# Editing an antibody against a DUF1059 protein

Our target is a DUF1059 domain-containing protein from Chloroflexota.

Target sequence: MLIRYSCKDMGLTCQFFVKGVTLEEVTKMAFDHVMEKHQDQFNNIQTEAEIERMQQALARSTRVVPG

Starting antibody Fv, numbered sequentially along each chain: VH: EVQLVESGGGLVQPGGSLRLSCAASGFTLSNYKMNWVRQAPGKGLEWVGEIFDNGFFETTHYAESVKGRFTISRDDSKNSLYLQMNSLKTEDTAVYYCARDPWLYDLDTGEWIDENPWGQGTTVTVSS VL: DIVMTQTPLSLSVTPGQPASISCKSSQSLVSGDGFTYLNWVLQKPGQSPQRLIYEASNRDSGVPDRFSGSGSGTDFTLKISRVEAEDVGVYYCMQDYDNYTFGQGTKLEIK

Modelled complex:
């Protein structure tokens, strides 16, 4: 079983997804993608509180999937 | 115990309006993607729409048959989901269910939820 | 909206015999992530619906292994290897590729 982040589950029209073994691994990769490709939709994430809020949102957009 | 209870159904004339409620207990509704699904008498299931707040923005999506007439919303302080139905047609007559989407990560428990609870439904009848 | 077409709309099966239900989508349900956005849902008499199969072939927790899903692209099948009395109800395929749509349903009865 793997963990998948997808932009679809996040509510975005983007087709990006990433799979990994741990939630931390997957949300880090998803964070990098969002900050590169979707920053205009997330109101300039800068503060520690905003980063944590983003990481929680990314975690909430993950599923357990067959490996 | 996770529960979803729909209410607000009733008899309404074509062109009228009605607001359905779905009260959630046993989980924090705003953490999940939520759906409305309906079933006309003697017919199959028809998805109505969904709502999800990812923590930054809320998304809603609707079936083409209801788009522009129905609006999904929620009130986090009441742990409740709503379906506002306007410009009702006779073909909107159905039992309306709310349901929680499975498999998304639950921040409260630290687990991926595979349960797909549905309410027992509330009946809307649109007729003259 | 993606149209989902089920056949047959009704099945009458002797207990212990197999059953097979087909579902066809108006467009491919496979996305760039390699997942197939096809689910099977059962509504037993007098009950709310419950999901049986997700991603075309994966059984939900607690679903007996006599239920199996297969298919890809636009053509999908749910099979029950040996029908039991508790399997009666209406079976729906449902896509979650673009919004959600259900097939018309297949009513399974015991003969």
């Amino acid at each position: 079983m793997l963990i998948r982040y997808s932009c679809k589950d996040m509510g975005l029209t983007c087709q990006f997804f990433v799979k990994g073994v741990t939630l931390e691994e997957v949300t880090k990769m998803a964070f990098d993608h969002v900050m590169e490709k979707h920053q205009d939709q997330f109101n300039n994430i800068q503060t520690e509180a905003e980063i944590e809020r983003m990481q929680q949102a990314l975690a909430r957009s993950t599923r357990v999937v067959p490996g | 115990e996770v529960q979803l209870v729909e209410s607000g159904g009733g008899l309404v004339q074509p062109g009228g309006s009605l607001r359905l409620s779905c009260a959630a207990s046993g989980f924090t509704l705003s953490n999940y993607k939520m759906n409305w699904v309906r079933q006309a008498p003697g017919k199959g299931l028809e998805w109505v729409g969904e709502i999800f707040d990812n923590g930054f923005f809320e998304t809603t999506h609707y079936a083409e048959s209801v788009k522009g007439r129905f609006t999904i919303s929620r009130d986090d302080s009441k742990n409740s989901l709503y379906l506002q139905m306007n410009s009702l047609k006779t073909e909107d007559t159905a039992v309306y269910y709310c349901a929680r989407d499975p498999w998304l990560y639950d921040l409260d428990t630290g687990e991926w939820i595979d349960e797909n609870p549905w309410g027992q439904g509330t009946t809307v009848t649109v007729s003259s | 909206d993606i149209v989902m077409t089920q056949t047959p709309l009704s099945l009458s099966v002797t207990p212990g015999q197999p059953a097979s239900i087909s579902c066809k989508s108006s467009q491919s349900l496979v996305s760039g992530d390699g997942f197939t956005y096809l689910n099977w849902v059962l509504q037993k008499p007098g009950q709310s619906p419950q999901r049986l199969i997700y991603e075309a072939s994966n059984r939900d927790s607690g679903v007996p292994d006599r239920f199996s899903g297969s298919g890809s692209g636009t053509d999908f099948t749910l099979k029950i290897s040996r029908v039991e009395a508790e399997d009666v109800g209406v079976y729906y395929c449902m896509q979650d590729y673009d919004n959600y749509t259900f097939g018309q349903g297949t009513k399974l009865e015991i003969k």

Every structure and every effect on binding here is computed, and none has been checked by experiment.

## Step 1: Light-chain G32S

We begin with light-chain G32S in CDR-L1, and predicted affinity holds level. The glycine only grazes target F17, and the serine brushes target Q15 and F17 without a steady hydrogen bond for its hydroxyl. The starting design remains the current lead.

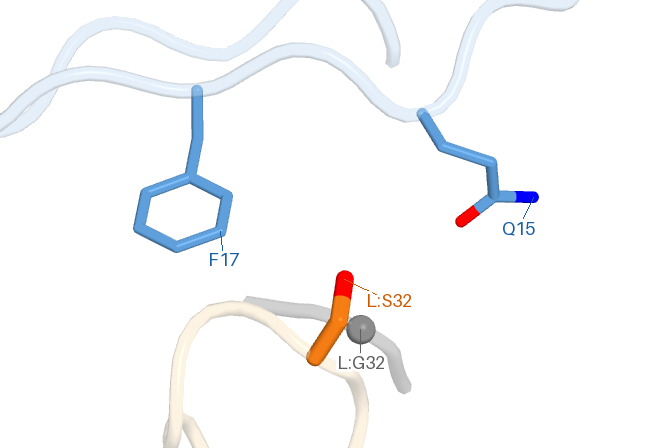
Light-chain G32S beside target Q15 and F17, with the old residue in gray, the new one in orange and the target's residues in blue. In every panel, a dashed line is a polar contact in that particular model; only those that persist from model to model count as bonds in the text.

## Step 2: Heavy-chain L104W and light-chain Y37L

Pairing heavy-chain L104W in CDR-H3 with light-chain Y37L in CDR-L1 leaves the modelled interaction about as strong as before. The tryptophan trades leucine's packing on target R63 for glancing contact with target D9, R60 and T62. The new light-chain leucine loses tyrosine's contact with target K8. The contacts don't explain why these losses cost so little. We keep neither edit.

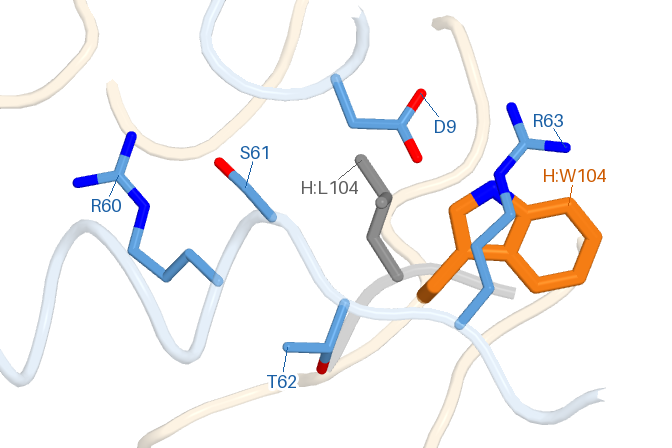
Heavy-chain L104W with target D9, R60, T62 and R63.

## Step 3: Light-chain F35V

Light-chain F35V in CDR-L1 makes little difference to predicted binding. The phenylalanine lies against R4 and V65 in the target's strands, while the smaller valine reaches only R4. The ring seems dispensable here, and the current lead stands.

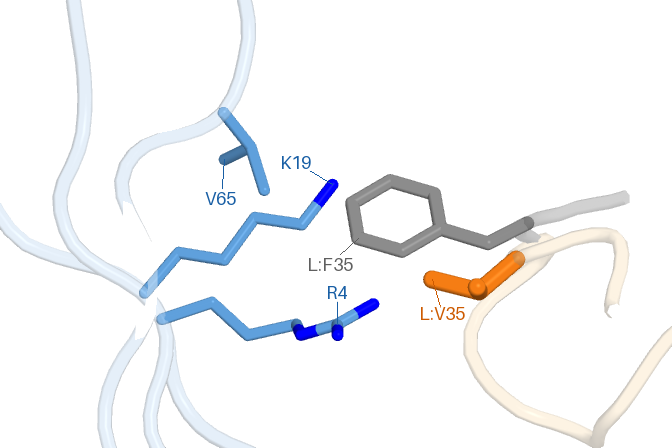
Light-chain F35V near target R4, K19 and V65.

## Step 4: Heavy-chain W103L

With heavy-chain W103L in CDR-H3, predicted affinity is essentially unchanged. The tryptophan rests on target R63, whereas the leucine rests on target R60, and neighbouring heavy-chain L104 picks up target T62. One set of contacts may simply stand in for the other. We leave the edit behind.

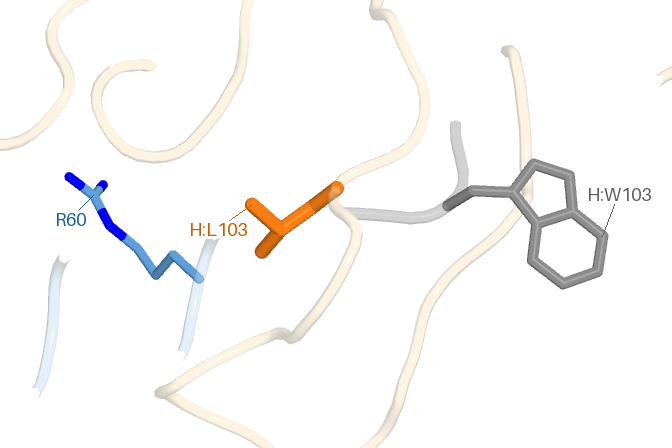
Heavy-chain W103L beside target R60, with the old binder overlaid on the new pose.

## Step 5: Heavy-chain L104P and light-chain F35I

Now take heavy-chain L104P with light-chain F35I: the modelled interaction stays about the same. Proline gives up the leucine's contact with target R63 and finds no lasting replacement. Isoleucine, like valine before it, keeps target R4 but lets go of target V65. Neither edit goes forward.

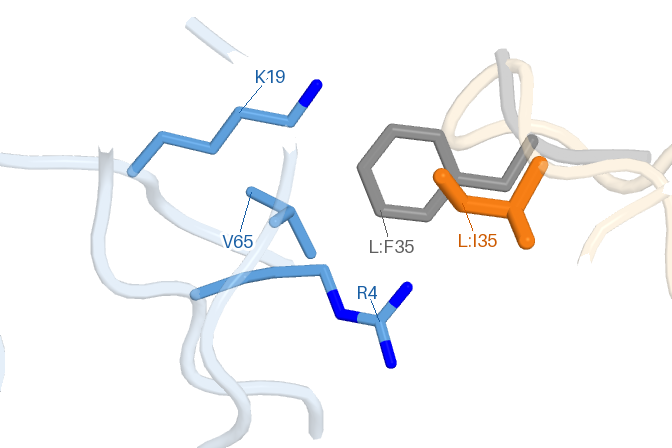
Light-chain F35I with target R4, K19 and V65.

## Step 6: Heavy-chain N31Y and F56M

Heavy-chain N31Y in CDR-H1 and F56M in CDR-H2 together leave predicted affinity about where it was. The tyrosine loses asparagine's backbone hydrogen bond to target R60. Methionine keeps the ring's contacts with target F42, R53, M54 and A57, missing only I45.

Nearby, heavy-chain N54 gains packing on target A57, and heavy-chain G55 loses its backbone hydrogen bond to target R53. A flexible hydrophobic side chain can apparently cover much of this patch, but we stay with the starting design.

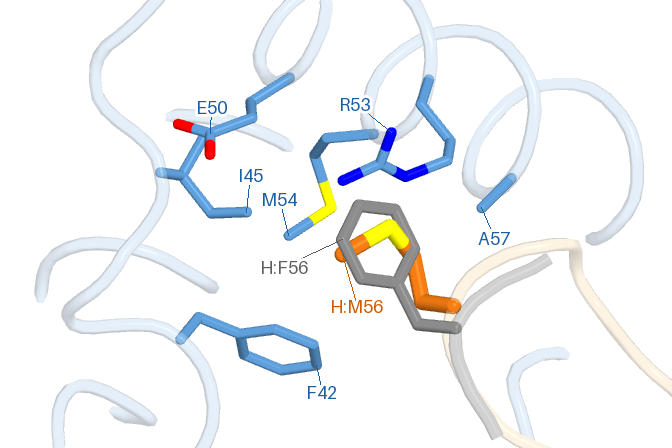
Heavy-chain F56M among target F42, I45, R53, M54 and A57.

## Step 7: Heavy-chain L104I and light-chain D33E

We see no appreciable change in predicted binding from heavy-chain L104I plus light-chain D33E. The isoleucine loses contact with target R63. In CDR-L1, glutamate still lies against target F17 but lacks aspartate's salt bridge to target R4, so keeping a charge does not guarantee keeping its partner. We set both edits aside.

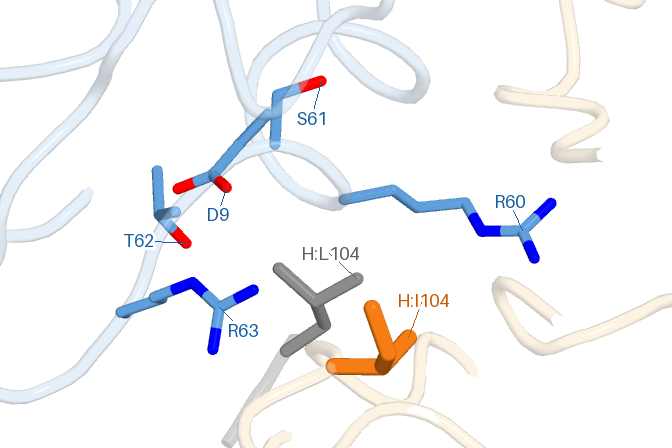
Heavy-chain L104I near target D9, R60, T62 and R63.

## Step 8: Heavy-chain N31L and light-chain F35I

Combine heavy-chain N31L with light-chain F35I, and predicted affinity rises sharply. The leucine only skims target R60, where asparagine had a backbone hydrogen bond. The isoleucine packs against target R63 and V65, in place of the ring's R4 and V65. Over in CDR-L3, light-chain Y97 gains packing on target K8 and a hydrogen bond to target Q15.

This suggests that the antibody settles differently on the target. Remember that F35I brought no predicted gain alongside L104P, so the credit belongs to the pair. It becomes the current lead.

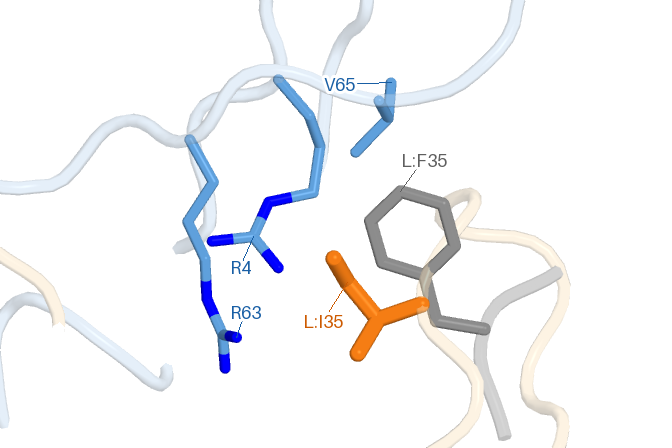
Light-chain F35I with target R4, R63 and V65, the old binder overlaid on the new pose.

## Step 9: Heavy-chain N54M

Heavy-chain N54M in CDR-H2 is predicted to weaken binding. Asparagine both touches target M10 and hydrogen-bonds to its backbone. Methionine keeps the packing and also engages target R60, but the bond to M10 goes, as does heavy-chain F52's contact with that residue.

New contacts, including a salt bridge from heavy-chain K33 to target D9, do not make up the difference. This target loop probably prefers a small polar partner, and we keep asparagine.

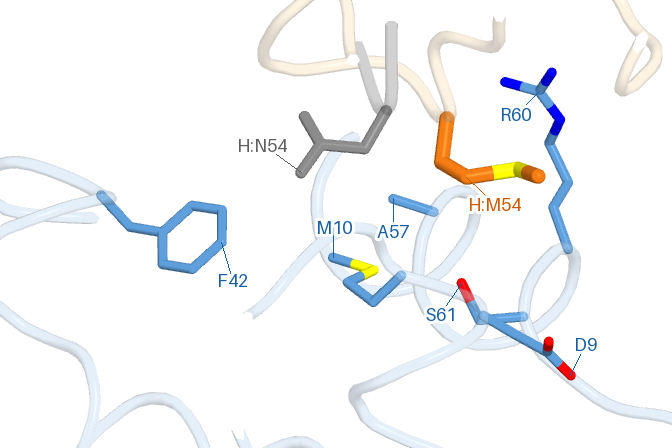
Heavy-chain N54M with target D9, M10, A57 and R60.

## Step 10: Light-chain I35N

The modelled interaction gets weaker with light-chain I35N. Where isoleucine sits against target R63 and V65, asparagine makes only faint contact with target R4, K19 and V65. Light-chain Y97 also loses its packing on target K8 and its bond to target Q15. A polar amide seems a poor match for a valine and the carbon stem of an arginine, so isoleucine stays.

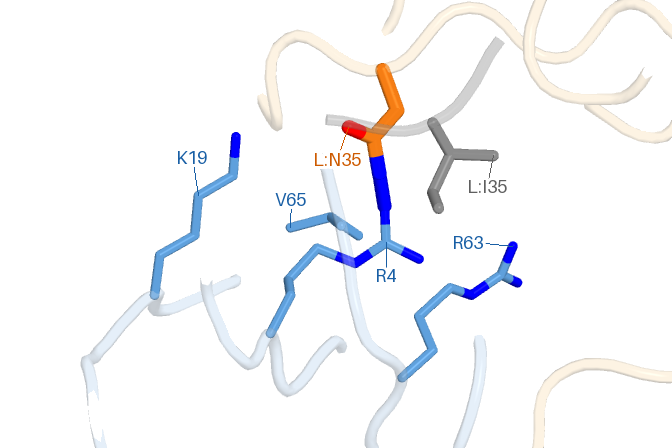
Light-chain I35N near target R4, K19, R63 and V65.

## Step 11: Heavy-chain W112Y

On making heavy-chain W112Y in CDR-H3, we see predicted affinity fall steeply. Tryptophan spans target I3, R63 and V64 and hydrogen-bonds to target T62, including its backbone. Tyrosine still bonds to T62, but loses the backbone bond and the reach to I3. Light-chain I35 and Y97 also lose contact with target R63 and K8, respectively.

These strands likely suit the breadth of the indole ring and the placement of its NH. We retain tryptophan.

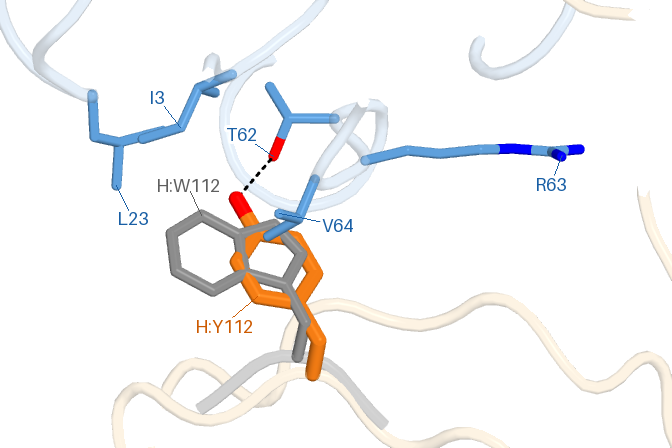
Heavy-chain W112Y with target I3, L23, T62, R63 and V64.

## Step 12: Heavy-chain L104E and light-chain Y97R

Together, heavy-chain L104E and light-chain Y97R are predicted to weaken binding. In the current lead, the leucine packs against target R60, which glutamate hardly reaches despite its opposite charge. Arginine loses tyrosine's packing on target K8 and its hydrogen bonds to target K8 and Q15. A positive charge beside that lysine may be unfavorable, though we cannot separate the edits. We drop both.

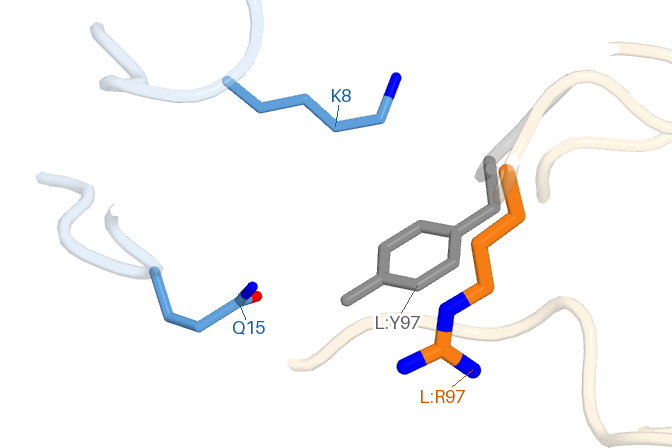
Light-chain Y97R beside target K8 and Q15.

## Step 13: Heavy-chain L31F

Heavy-chain L31F makes the modelled interaction much weaker. Locally, phenylalanine gains a backbone hydrogen bond to target R60, which leucine only brushes. But across the interface, light-chain I35 loses target R63, and light-chain Y97 loses its packing on target K8 and its bond to target Q15.

Those are the very contacts that appeared in step 8. We can infer that leucine helps the whole antibody sit so that the light chain engages, and we keep it.

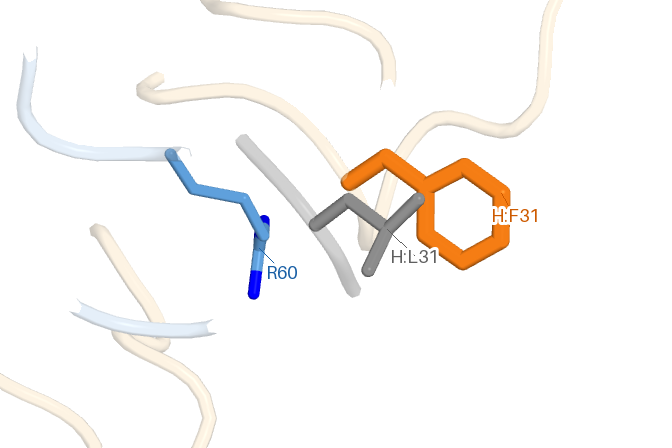
Heavy-chain L31F next to target R60.

## Step 14: Heavy-chain S30G and light-chain A56G

Predicted affinity rises with heavy-chain S30G in CDR-H1 and light-chain A56G in CDR-L2. Neither position holds a steady contact with the target before or after this step, so the contacts offer no explanation. Glycine's backbone freedom might let a loop relax, but that is conjecture. Both edits join the current lead.

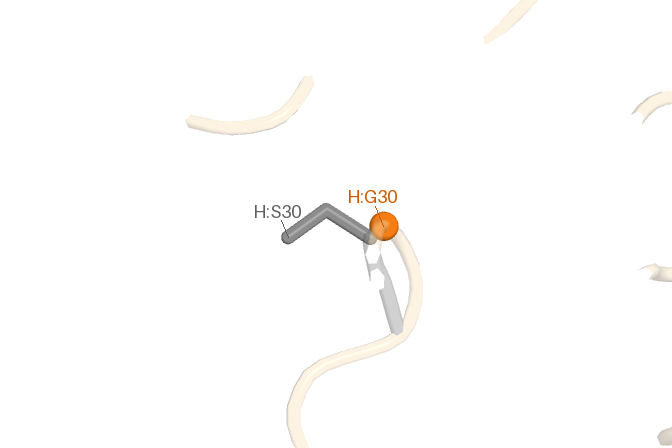
Heavy-chain S30G, with no target residue near enough to show.

## Step 15: Heavy-chain Y105F and light-chain Y37D

Heavy-chain Y105F in CDR-H3, together with light-chain Y37D, is predicted to weaken binding greatly. Phenylalanine preserves the packing on target L23, A59 and R60, but the backbone-to-backbone hydrogen bond with R60 disappears. Aspartate forms a salt bridge with target K8, replacing tyrosine's packing there and its hydrogen bond to target R4.

Light-chain D33 and I35 also lose packing on target R4 and R63, respectively. The new salt bridge appears not to repay these losses, though either edit could be responsible. The current lead stands.

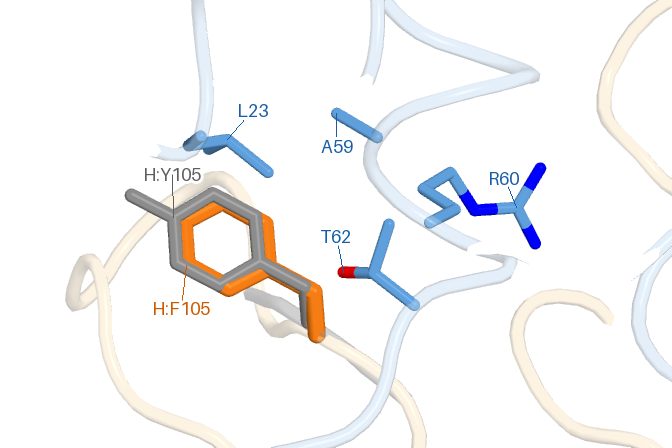
Heavy-chain Y105F with target L23, A59, R60 and T62.

## Step 16: Heavy-chain D114N

With heavy-chain D114N in CDR-H3, the modelled interaction gets stronger. Neither residue makes lasting contact with the target, so we have no direct explanation. Removing a negative charge while keeping nearly the same shape may alter how the loop is held. We carry the edit into the current lead.

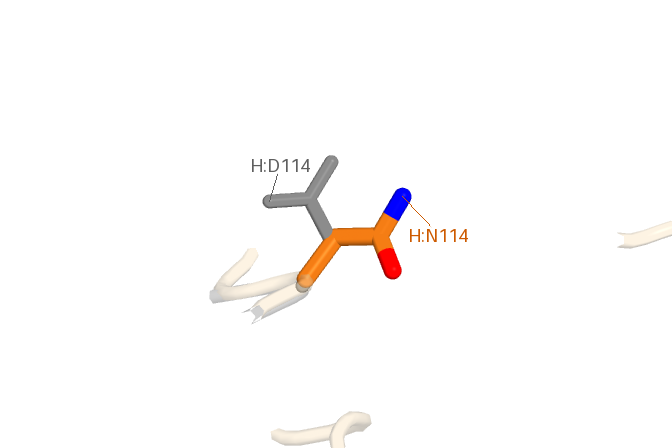
Heavy-chain D114N, with no target residue close enough to appear.

## Step 17: Heavy-chain F56Y and light-chain D33P

Predicted affinity falls a long way with heavy-chain F56Y and light-chain D33P. Tyrosine hydrogen-bonds to target E50 and R53 but gives up packing on target I45 and A57. Proline keeps target F17 while losing both the salt bridge and the packing with target R4. Light-chain I35 and Y97 again lose their packing on target R63 and K8.

The hydroxyl may draw the ring off its hydrophobic patch, or proline may disturb CDR-L1. We take neither edit.

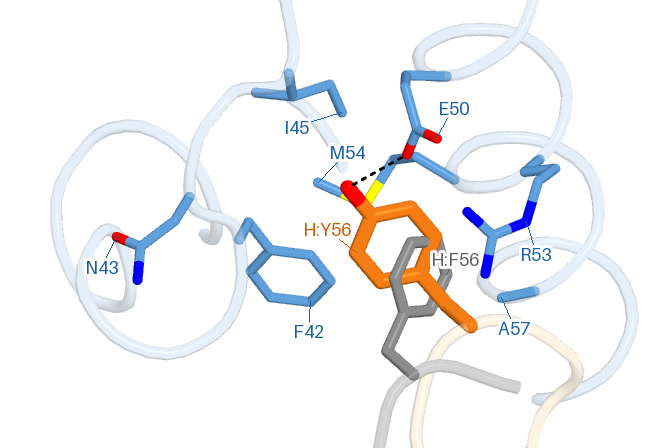
Heavy-chain F56Y among target F42, I45, E50, R53, M54 and A57.

## Step 18: Heavy-chain W103L and W112T

The CDR-H3 edits heavy-chain W103L and W112T make the modelled interaction weaker. The leucine leaves target R63 and only grazes target R60. Threonine retains none of tryptophan's contacts with target I3, T62, R63 and V64, although heavy-chain L104 shifts onto target D9 and R63.

Given steps 4 and 11, W112T is the likelier cause, but W103L was tested alone only in the starting design. Both tryptophans stay.

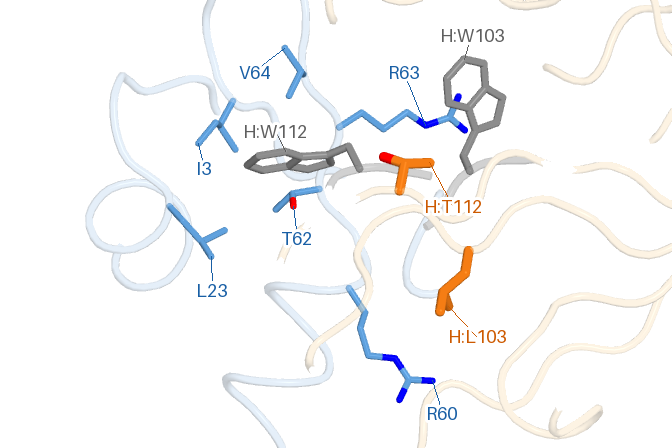
Heavy-chain W112T and W103L with target I3, L23, R60, T62, R63 and V64.

## What this target wants from a binder

The best design in the series carries heavy-chain S30G, N31L and D114N with light-chain F35I and A56G. Its predicted binding is far stronger than the starting design's, and its interface is modelled with confidence.

Final sequence: VH: EVQLVESGGGLVQPGGSLRLSCAASGFTLGLYKMNWVRQAPGKGLEWVGEIFDNGFFETTHYAESVKGRFTISRDDSKNSLYLQMNSLKTEDTAVYYCARDPWLYDLDTGEWINENPWGQGTTVTVSS VL: DIVMTQTPLSLSVTPGQPASISCKSSQSLVSGDGITYLNWVLQKPGQSPQRLIYEGSNRDSGVPDRFSGSGSGTDFTLKISRVEAEDVGVYYCMQDYDNYTFGQGTKLEIK

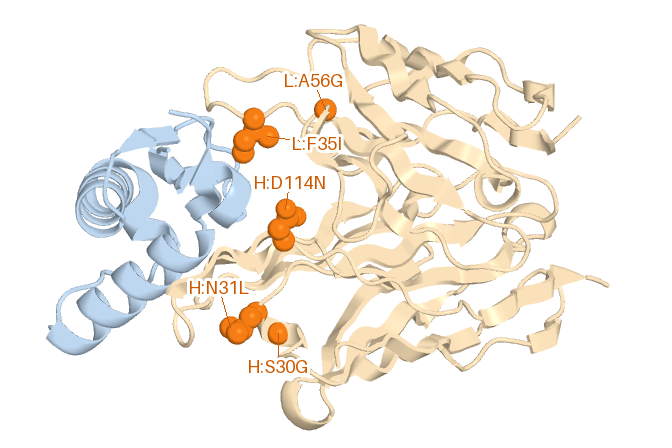
The whole final complex, with the target in pale blue, the binder in pale orange and the side chains that differ from the start as orange spheres.

So what do the predictions favor? In CDR-H3, they favor tryptophan at heavy-chain 112, covering the target's strands and hydrogen-bonding to target T62. Heavy-chain Y105 and L107 add packing around target R60, while heavy-chain 103 and 104 look more tolerant, at least in the starting design.

In CDR-H2, they favor asparagine at heavy-chain 54 for the backbone of target M10. Heavy-chain 56 suits a hydrophobic side chain for the patch around target F42, M54 and A57, with heavy-chain F57 packing alongside.

On the light chain, they favor isoleucine at 35 against target R63 and V65, accompanied by leucine at heavy-chain 31. Light-chain D33 and Y37 give target R4 an acidic partner and a hydrogen bond, and light-chain Y97 engages target K8 and Q15, though these positions were edited only in pairs. Light-chain E55 adds a salt bridge to target R63. The two glycines and heavy-chain N114 are favored without any steady target contact.

The predictions argue against a smaller residue at heavy-chain 112, methionine at heavy-chain 54, phenylalanine at heavy-chain 31 and a polar amide at light-chain 35. They also caution us against judging an edit by one new hydrogen bond or salt bridge, because several variants gain one while losing packing elsewhere, and their predicted affinity falls.